The binder covers a patch of a YtkA-like domain-containing protein from Campylobacterales. Strands form part of this surface, with hydrophobic side chains lying among charged ones, and an adjoining loop contributes methionine, proline, alanine and histidine. The binder is a nanobody of 114 residues. All structures and effects on binding described here come from a predictive model, and none has been measured at the bench.

Target sequence: MKTLAKLLFVALLGAGTLHAAAFEKVANSNATHVTLTAEKPLTTGSNTIMLVIGDEKLSDAQVSIKVFMPAMPGMAHMEEMSEAKNLGGGKYETEVNFSMPGTWQMQILITPKEGKAIRVKTSFNI

Starting nanobody: QVQLVETGGGLVQPGGSLRLSCTASGFLFDFASATWYRQAPGKQRELVAVIEDDGSPTNYTDSVRGRFTISRDNTKNMVYLQMNSLKPEDTAVYYCNVGGSSSWGQGTQVTVSS

Here is the predicted structure of the unmutated complex.
């Protein structure tokens, strides 16, 4: 009974095989799934967010991000927009600024070279 | 670069109506929220109304609720403010903003006076 033939446990001992994001969230719109990750917990101020879109038809798209808080009496409307950098392979990177703590809404607009734009919505507590 | 041009202001009697328009140029107008603000002499600029990119109006300030209506036409990059039952306290320069842009237009003056 040697069916456990030499399982080459390919444990890459060191950095590079274990990758834990401090923040991870999946946002969906119908069949479209966007995985959002960050190396640090999201905080007020500038945050680098990675977006991974698994659909190969969306691997070379224009990706725009909007974050906002509903306006409150006596406060200005809080909205920030950014364009994500296309890293290739369905991976995108953006900088998002959260100017205050609270619940922020996010919309992700994915515009492929051909076909209709896809809108994905999510939210975060900062 | 976003550019904003406000029009439709004027002098009107109390109880009158005006329709303000905002023309915005720049990419992603149909992805951005749009906002009307106003600034009366000696006062800070205050929020009037917000409309989402899908045309859902949100967040009217209490003093205009039921009298003002924000709307948009994404095919024309236009935002509107229908102002009914105008009062002297509505006298201000009205500004639109798109997407939280740091760029502002010159605004349009609304004067409500008997």
């Amino acid at each position: 009974m040697k069916t456990l033939a030499k399982l080459l446990f390919v444990a890459l001992l060191g950095a590079g095989t274990l990758h834990a994001a401090a923040f991870e969230k999946v946002a969906n719109s119908n069949a479209t799934h966007v995985t959002l990750t960050a190396e640090k917990p999201l905080t007020t101020g500038s945050n680098t967010i990675m977006l991974v879109i698994g659909d190969e038809k969306l691997s070379d798209a224009q990706v725009s991000i909007k974050v906002f808080m509903p306006a409150m009496p006596g406060m200005a409307h809080m909205e920030e927009m950014s364009e994500a950098k296309n890293l290739g392979g369905g991976k995108y990177e953006t900088e998002v600024n959260f100017s205050m703590p609270g619940t922020w809404q996010m919309q992700i607009l994915i515009t492929p070279k051909e076909g209709k734009a896809i809108r994905v919505k999510t939210s975060f507590n900062i | 670069q976003v550019q904003l041009v406000e029009t439709g202001g004027g002098l009107v009697q109390p109880g009158g109506s005006l329709r303000l328009s905002c023309t915005a140029s720049g990419f992603l107008f149909d992805f951005a929220s749009a906002t009307w603000y106003r600034q009366a002499p000696g006062k800070q600029r205050e929020l009037v109304a917000v409309i989402e990119d899908d045309g859902s109006p949100t967040n009217y300030t209490d003093s205009v609720r039921g009298r003002f209506t924000i709307s948009r036409d994404n095919t024309k990059n236009m935002v509107y403010l229908q102002m009914n039952s105008l009062k002297p306290e509505d006298t201000a320069v009205y500004y639109c903003n798109v997407g939280g842009s740091s760029s502002w237009g010159q605004g349009t003056q609304v004067t409500v006076s008997s």

Residues are numbered sequentially along each chain, without an antibody numbering scheme. In the starting model, the binder's CDR1 lies against the strands, with F31 resting on several target side chains and S33 hydrogen bonding to target E79. In CDR2, D53 forms salt bridges with target K66 and R119, while N59 reaches target A71 in the loop. Framework Y37 hydrogen bonds to the backbone of target H77. Each candidate carries one substitution in the binder and is compared with the best design so far.

A32V, in CDR1, is predicted to be neutral. Alanine lies against target M81, and the larger valine does the same without finding another partner. Elsewhere, binder L47 loses touch with target H77, and binder E52 comes close to the like charge of target E79. A little more hydrophobic bulk brings no apparent gain, and alanine stays.

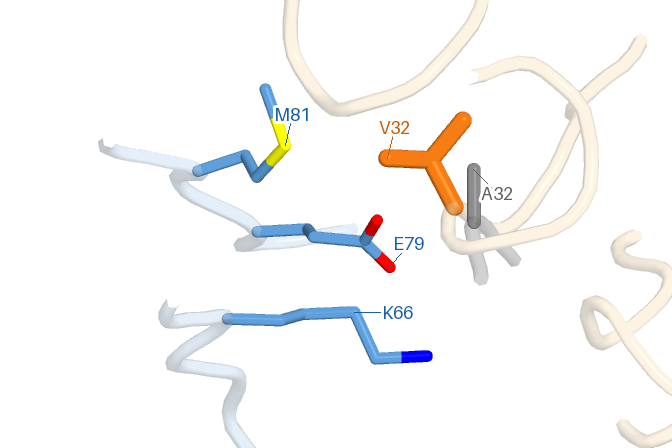
A32V beside target K66, E79 and M81, with the old side chain in gray, the new one in orange and target residues in blue. The close-ups each come from a single predicted structure, whose polar contacts are dashed; the text goes by what most predictions agree on, which may be fewer bonds.

G100D, in CDR3, is predicted to impair binding. The glycine only grazes target E79, and with aspartate the model cannot place the binder reliably. Repulsion between neighboring carboxylates is a plausible cause, though there are no dependable new contacts to confirm it. Glycine is retained.

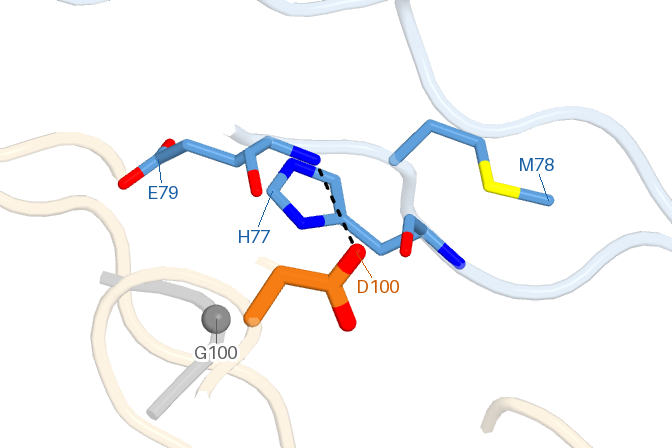
G100D with target H77, M78 and E79.

S33E is predicted to be severely damaging. This CDR1 serine sits against target H77 and hydrogen bonds to target E79, including through the backbone. The glutamate variant yields no trustworthy arrangement of the complex. A longer side chain may not fit here, and this one also brings negative charge toward E79. The substitution is dropped.

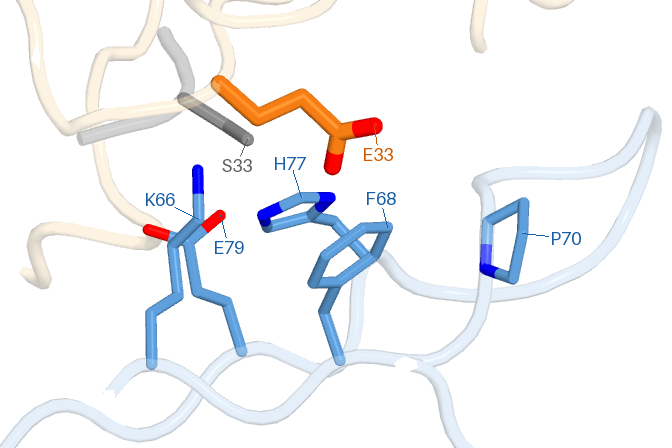
S33E among target K66, F68, P70, H77 and E79.

E52Q, in CDR2, is favored by the calculation. The glutamate only brushes target K66 and F68, and the glutamine likewise makes marginal contact with K66, while binder L47 slips away from target H77. These contacts do not explain the gain. One possibility is that an amide of nearly the same shape avoids an unfavorable charge in the vicinity of target E79. This candidate becomes the best design so far.

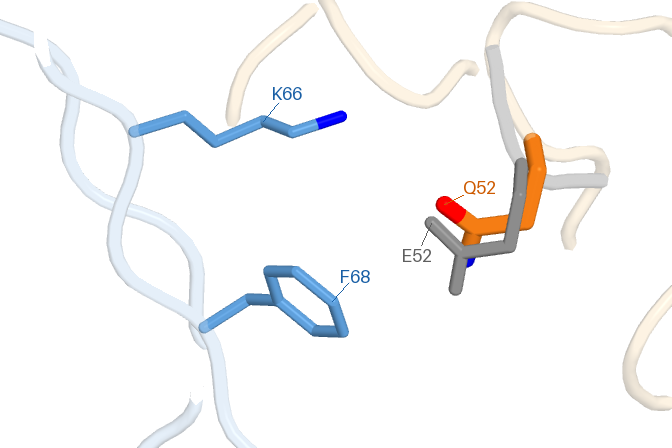
E52Q next to target K66 and F68.

N59F, also in CDR2, is predicted to improve binding. Asparagine reaches only target A71, whereas phenylalanine spreads across A71, M72 and P73. Binder T35 also comes into contact with target H77. This stretch of the loop is nonpolar, and a flat aromatic ring probably suits it by covering surface that a short amide leaves exposed. F59 is carried forward alongside Q52.

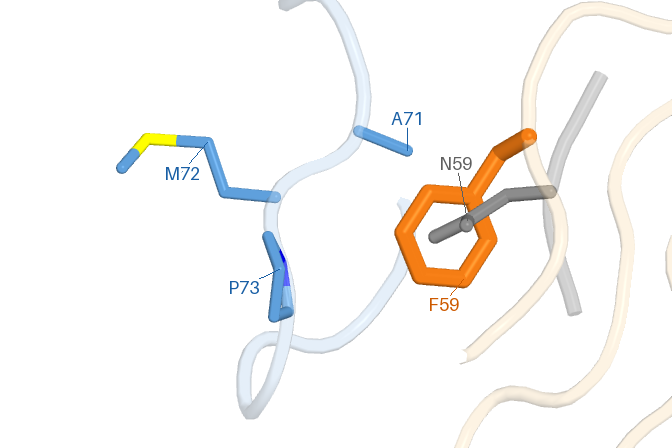
N59F at the target loop residues A71, M72 and P73.

F59E scores below that design. Glutamate keeps the contact with target A71 but gives up M72 and P73. Binder T35 also parts from target H77, and a hydrogen bond that binder Q52 has by now formed with target K66 disappears. A carboxylate seems a poor replacement for a ring on this nonpolar surface, and phenylalanine remains.

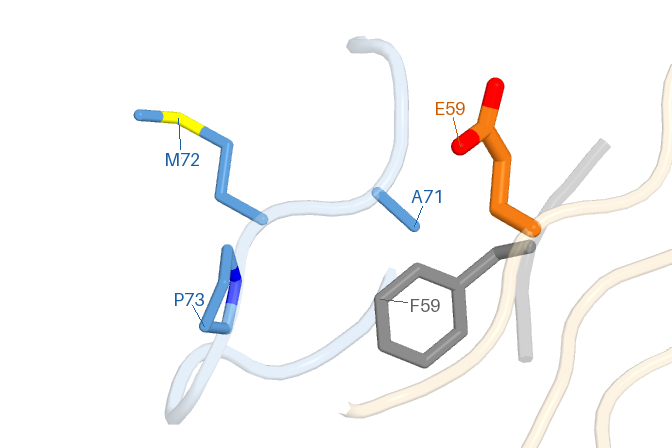
F59E with target A71, M72 and P73.

F31W, in CDR1, is predicted to be tolerated, with no clear gain. Phenylalanine rests on target S64, I65, K66, M81, Q107 and L109, and makes a backbone hydrogen bond to K66. Tryptophan preserves all of these interactions. The site evidently has room for a larger aromatic group in the model, but the extra ring reaches no new partner, and F31 is kept.

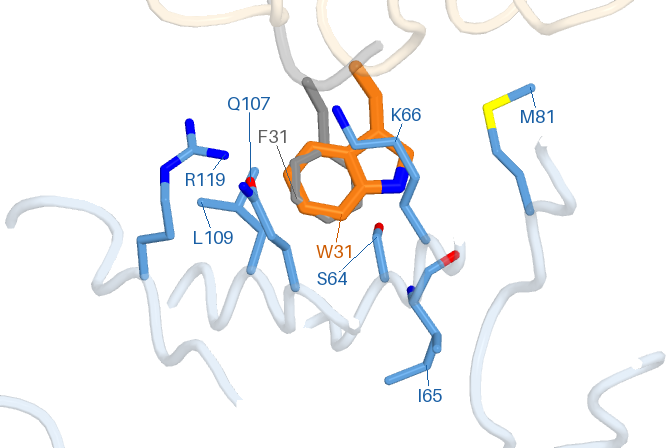
F31W against target S64, I65, K66, M81, Q107, L109 and R119.

A32Q is predicted to be beneficial. Glutamine, like the alanine it replaces, lies against target M81, so the contacts offer no clear reason for the improvement. Its flexible chain may follow the methionine more closely while leaving the amide exposed to water, something valine could not do. The best design so far now carries A32Q/E52Q/N59F.

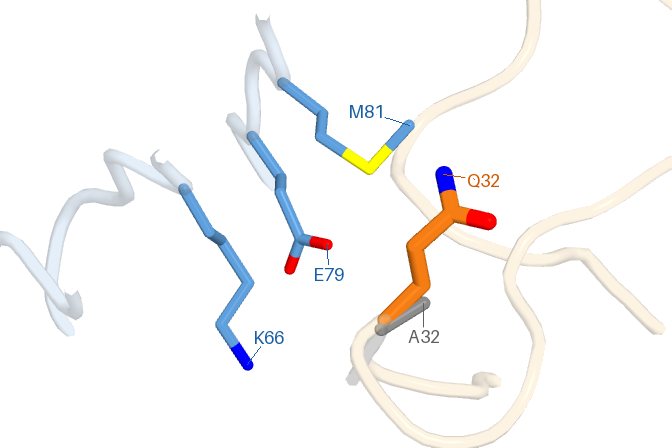
A32Q near target K66, E79 and M81.

F59N, which restores the starting residue, is disfavored by the calculation. The contact with the target loop shrinks from A71, M72 and P73 to A71 alone. Binder L47, which is back against target H77 in the best design so far, also loses that contact. The reversal supports the view that the ring still contributes with Q32 present, so F59 stays.

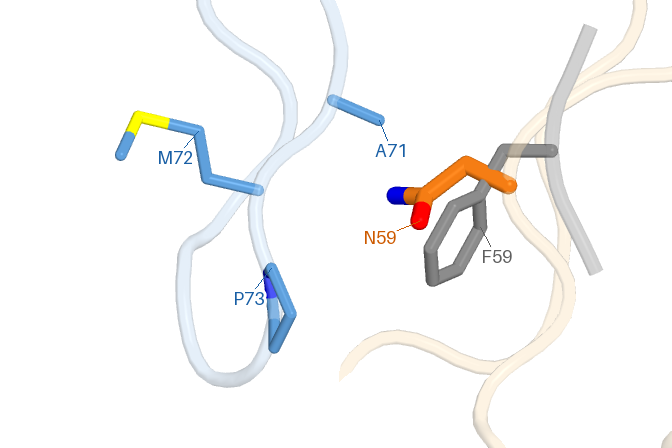
F59N beside target A71, M72 and P73.

S33Q is predicted to be strongly deleterious. In place of the serine's contact with target H77 and hydrogen bonds to target E79, there is no binding geometry that the model can settle on. Glutamine is uncharged, so repulsion alone cannot account for the results at this position. The likelier common cause is that both glutamine and glutamate are too long for a space that fits a small hydroxyl side chain. Serine is retained.

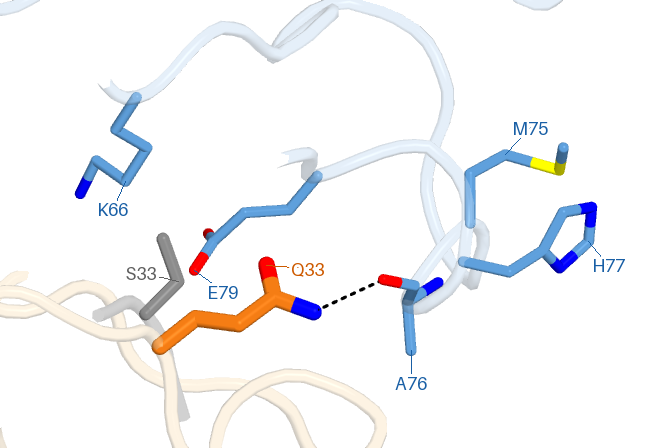
S33Q among target K66, M75, A76, H77 and E79.

G100N is predicted to be neutral. Glycine lies at the fringe of target H77 and E79, and asparagine makes fuller contact with E79 to no evident advantage. Because asparagine is about the size of aspartate, the result suggests that charge, more than bulk, was the problem with G100D, although the two were tried in different backgrounds. The design keeps G100.

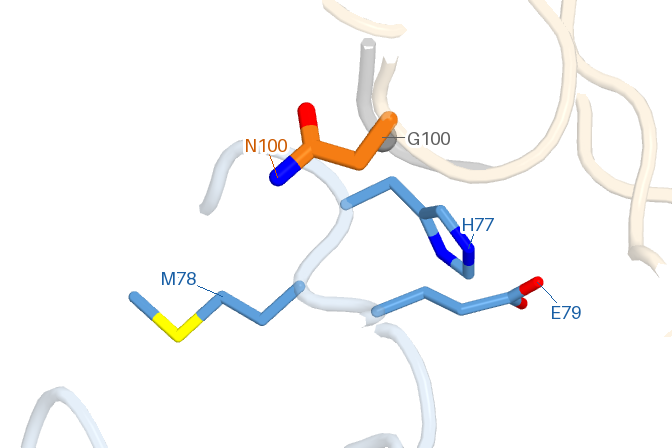
G100N with target H77, M78 and E79.

D53K, in CDR2, is predicted to impair binding severely. Aspartate forms salt bridges with target K66 and R119, whereas the lysine variant cannot be docked with any confidence. Reversing the charge presumably removes those attractions and sets a positive group against positive neighbors. D53 is left in place.

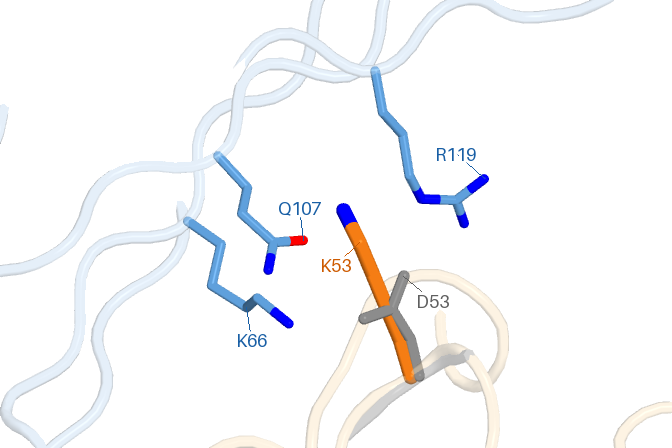
D53K, with the variant laid onto the earlier design's pose, near target K66, Q107 and R119.

Q52E, another return to a starting residue, scores below the best design so far. Glutamine hydrogen bonds to target K66 and lies against F68. Glutamate makes a salt bridge with K66, but loses F68 and sits close to the negative charge of target E79. Elsewhere, binder F27 and F31 gain contacts with target E83 and R119 respectively, while binder D30 loses a backbone hydrogen bond to R119 and binder L47 leaves target H77. A salt bridge need not be a net gain when a like charge is nearby, and the neutral amide may be preferred because it engages K66 without that cost. Q52 stays.

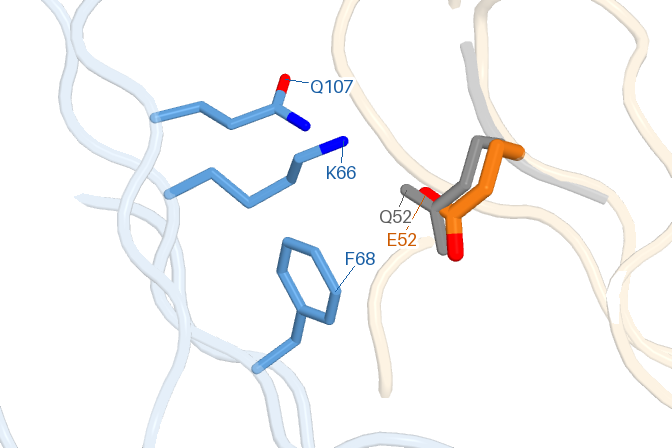
Q52E with target K66, F68 and Q107.

F31E is predicted to be highly damaging. It removes the ring that spans the target's strands from S64 and K66 to M81 and L109, and no reliable complex emerges. Although target K66 could in principle pair with a carboxylate, the site appears to call for broad nonpolar coverage, and burying a charge there would be costly. The substitution is not adopted.

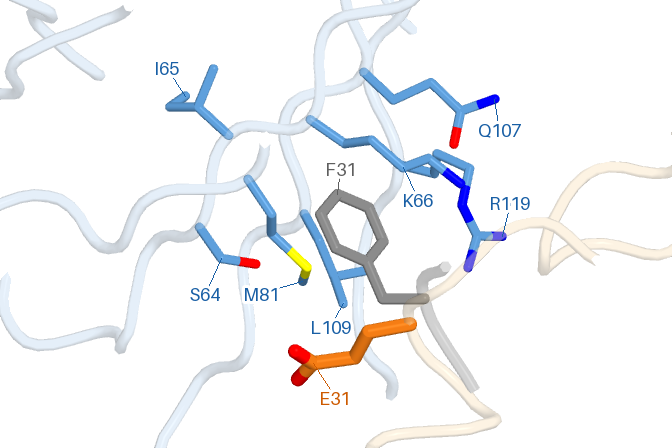
F31E among target S64, I65, K66, M81, Q107, L109 and R119.

Q32F scores far below the best design so far. Phenylalanine keeps the contact with target M81 and adds one with K66, but binder F31 loses M81 and binder Y37 loses its contact with target A76. The rigid ring may crowd its neighbor and shift the binder, which alanine, valine and the flexible glutamine apparently avoid. A new contact at one position can come at the expense of others, and Q32 is kept.

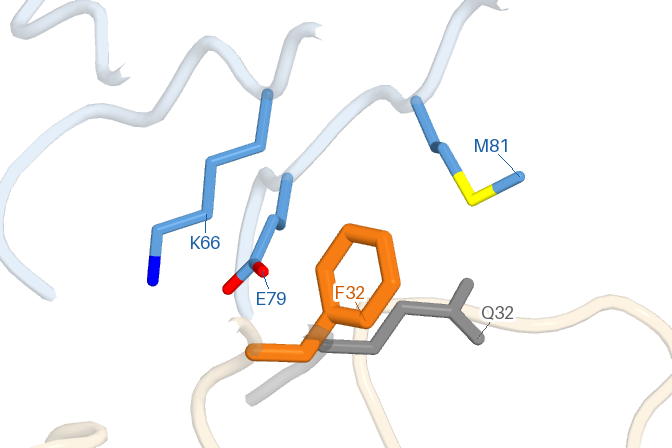
Q32F next to target K66, E79 and M81.

F59T is strongly disfavored by the calculation. Threonine touches target A71 but falls short of M72 and P73, and binder L47 again leaves target H77. As with asparagine and glutamate, lost coverage of the loop is the likely cause, though the contacts do not show why the penalty is larger here. Phenylalanine is retained.

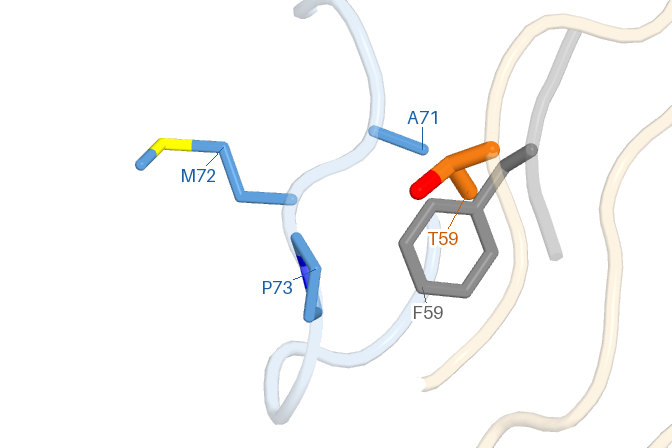
F59T at target A71, M72 and P73.

F31L is predicted to be deleterious. Leucine still meets target S64, K66, M81 and L109 and keeps the backbone hydrogen bond to K66, but it no longer reaches I65 or Q107. Binder S33 gains a hydrogen bond to target K66, and binder L47 loses target H77. Hydrophobic character seems enough to preserve the pose, while full coverage appears to take the breadth of phenylalanine or tryptophan. F31 stays.

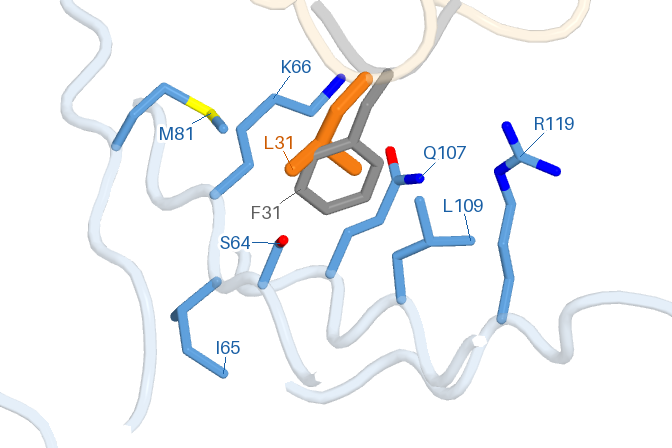
F31L against target S64, I65, K66, M81, Q107, L109 and R119.

The best design overall is A32Q/E52Q/N59F. It scores far above the starting nanobody, and its interface is predicted with moderate confidence.

Final sequence: QVQLVETGGGLVQPGGSLRLSCTASGFLFDFQSATWYRQAPGKQRELVAVIQDDGSPTFYTDSVRGRFTISRDNTKNMVYLQMNSLKPEDTAVYYCNVGGSSSWGQGTQVTVSS

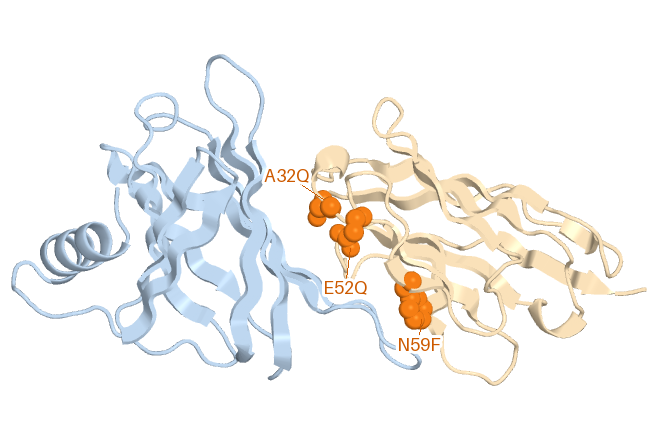
The whole final complex, with the target in pale blue, the binder in pale orange and the side chains that differ from the start as orange spheres.

Against this target, the predictions favor aromatic side chains on the nonpolar patches: phenylalanine or tryptophan at binder position 31, over the strands around target M81 and L109, and phenylalanine at 59, over target A71, M72 and P73. They also favor a small serine at 33, beside target H77 and E79, and an aspartate at 53 to pair with target K66 and R119. Glutamine is preferred at 52, where it meets target K66 and F68 without adding charge, and at 32, against target M81. Binder L28, D30, T35, Y37 and L47 complete the modelled interface, but were not varied.

The calculations argue against smaller or charged replacements for either aromatic residue, long side chains at 33, a bulky ring at 32 and a positive charge at 53. They also disfavor acidic side chains near target E79, whether at 33, 52 or 100. Negative charge is predicted to help where it faces K66 and R119 together, while neutral groups fare better around the target's own glutamate.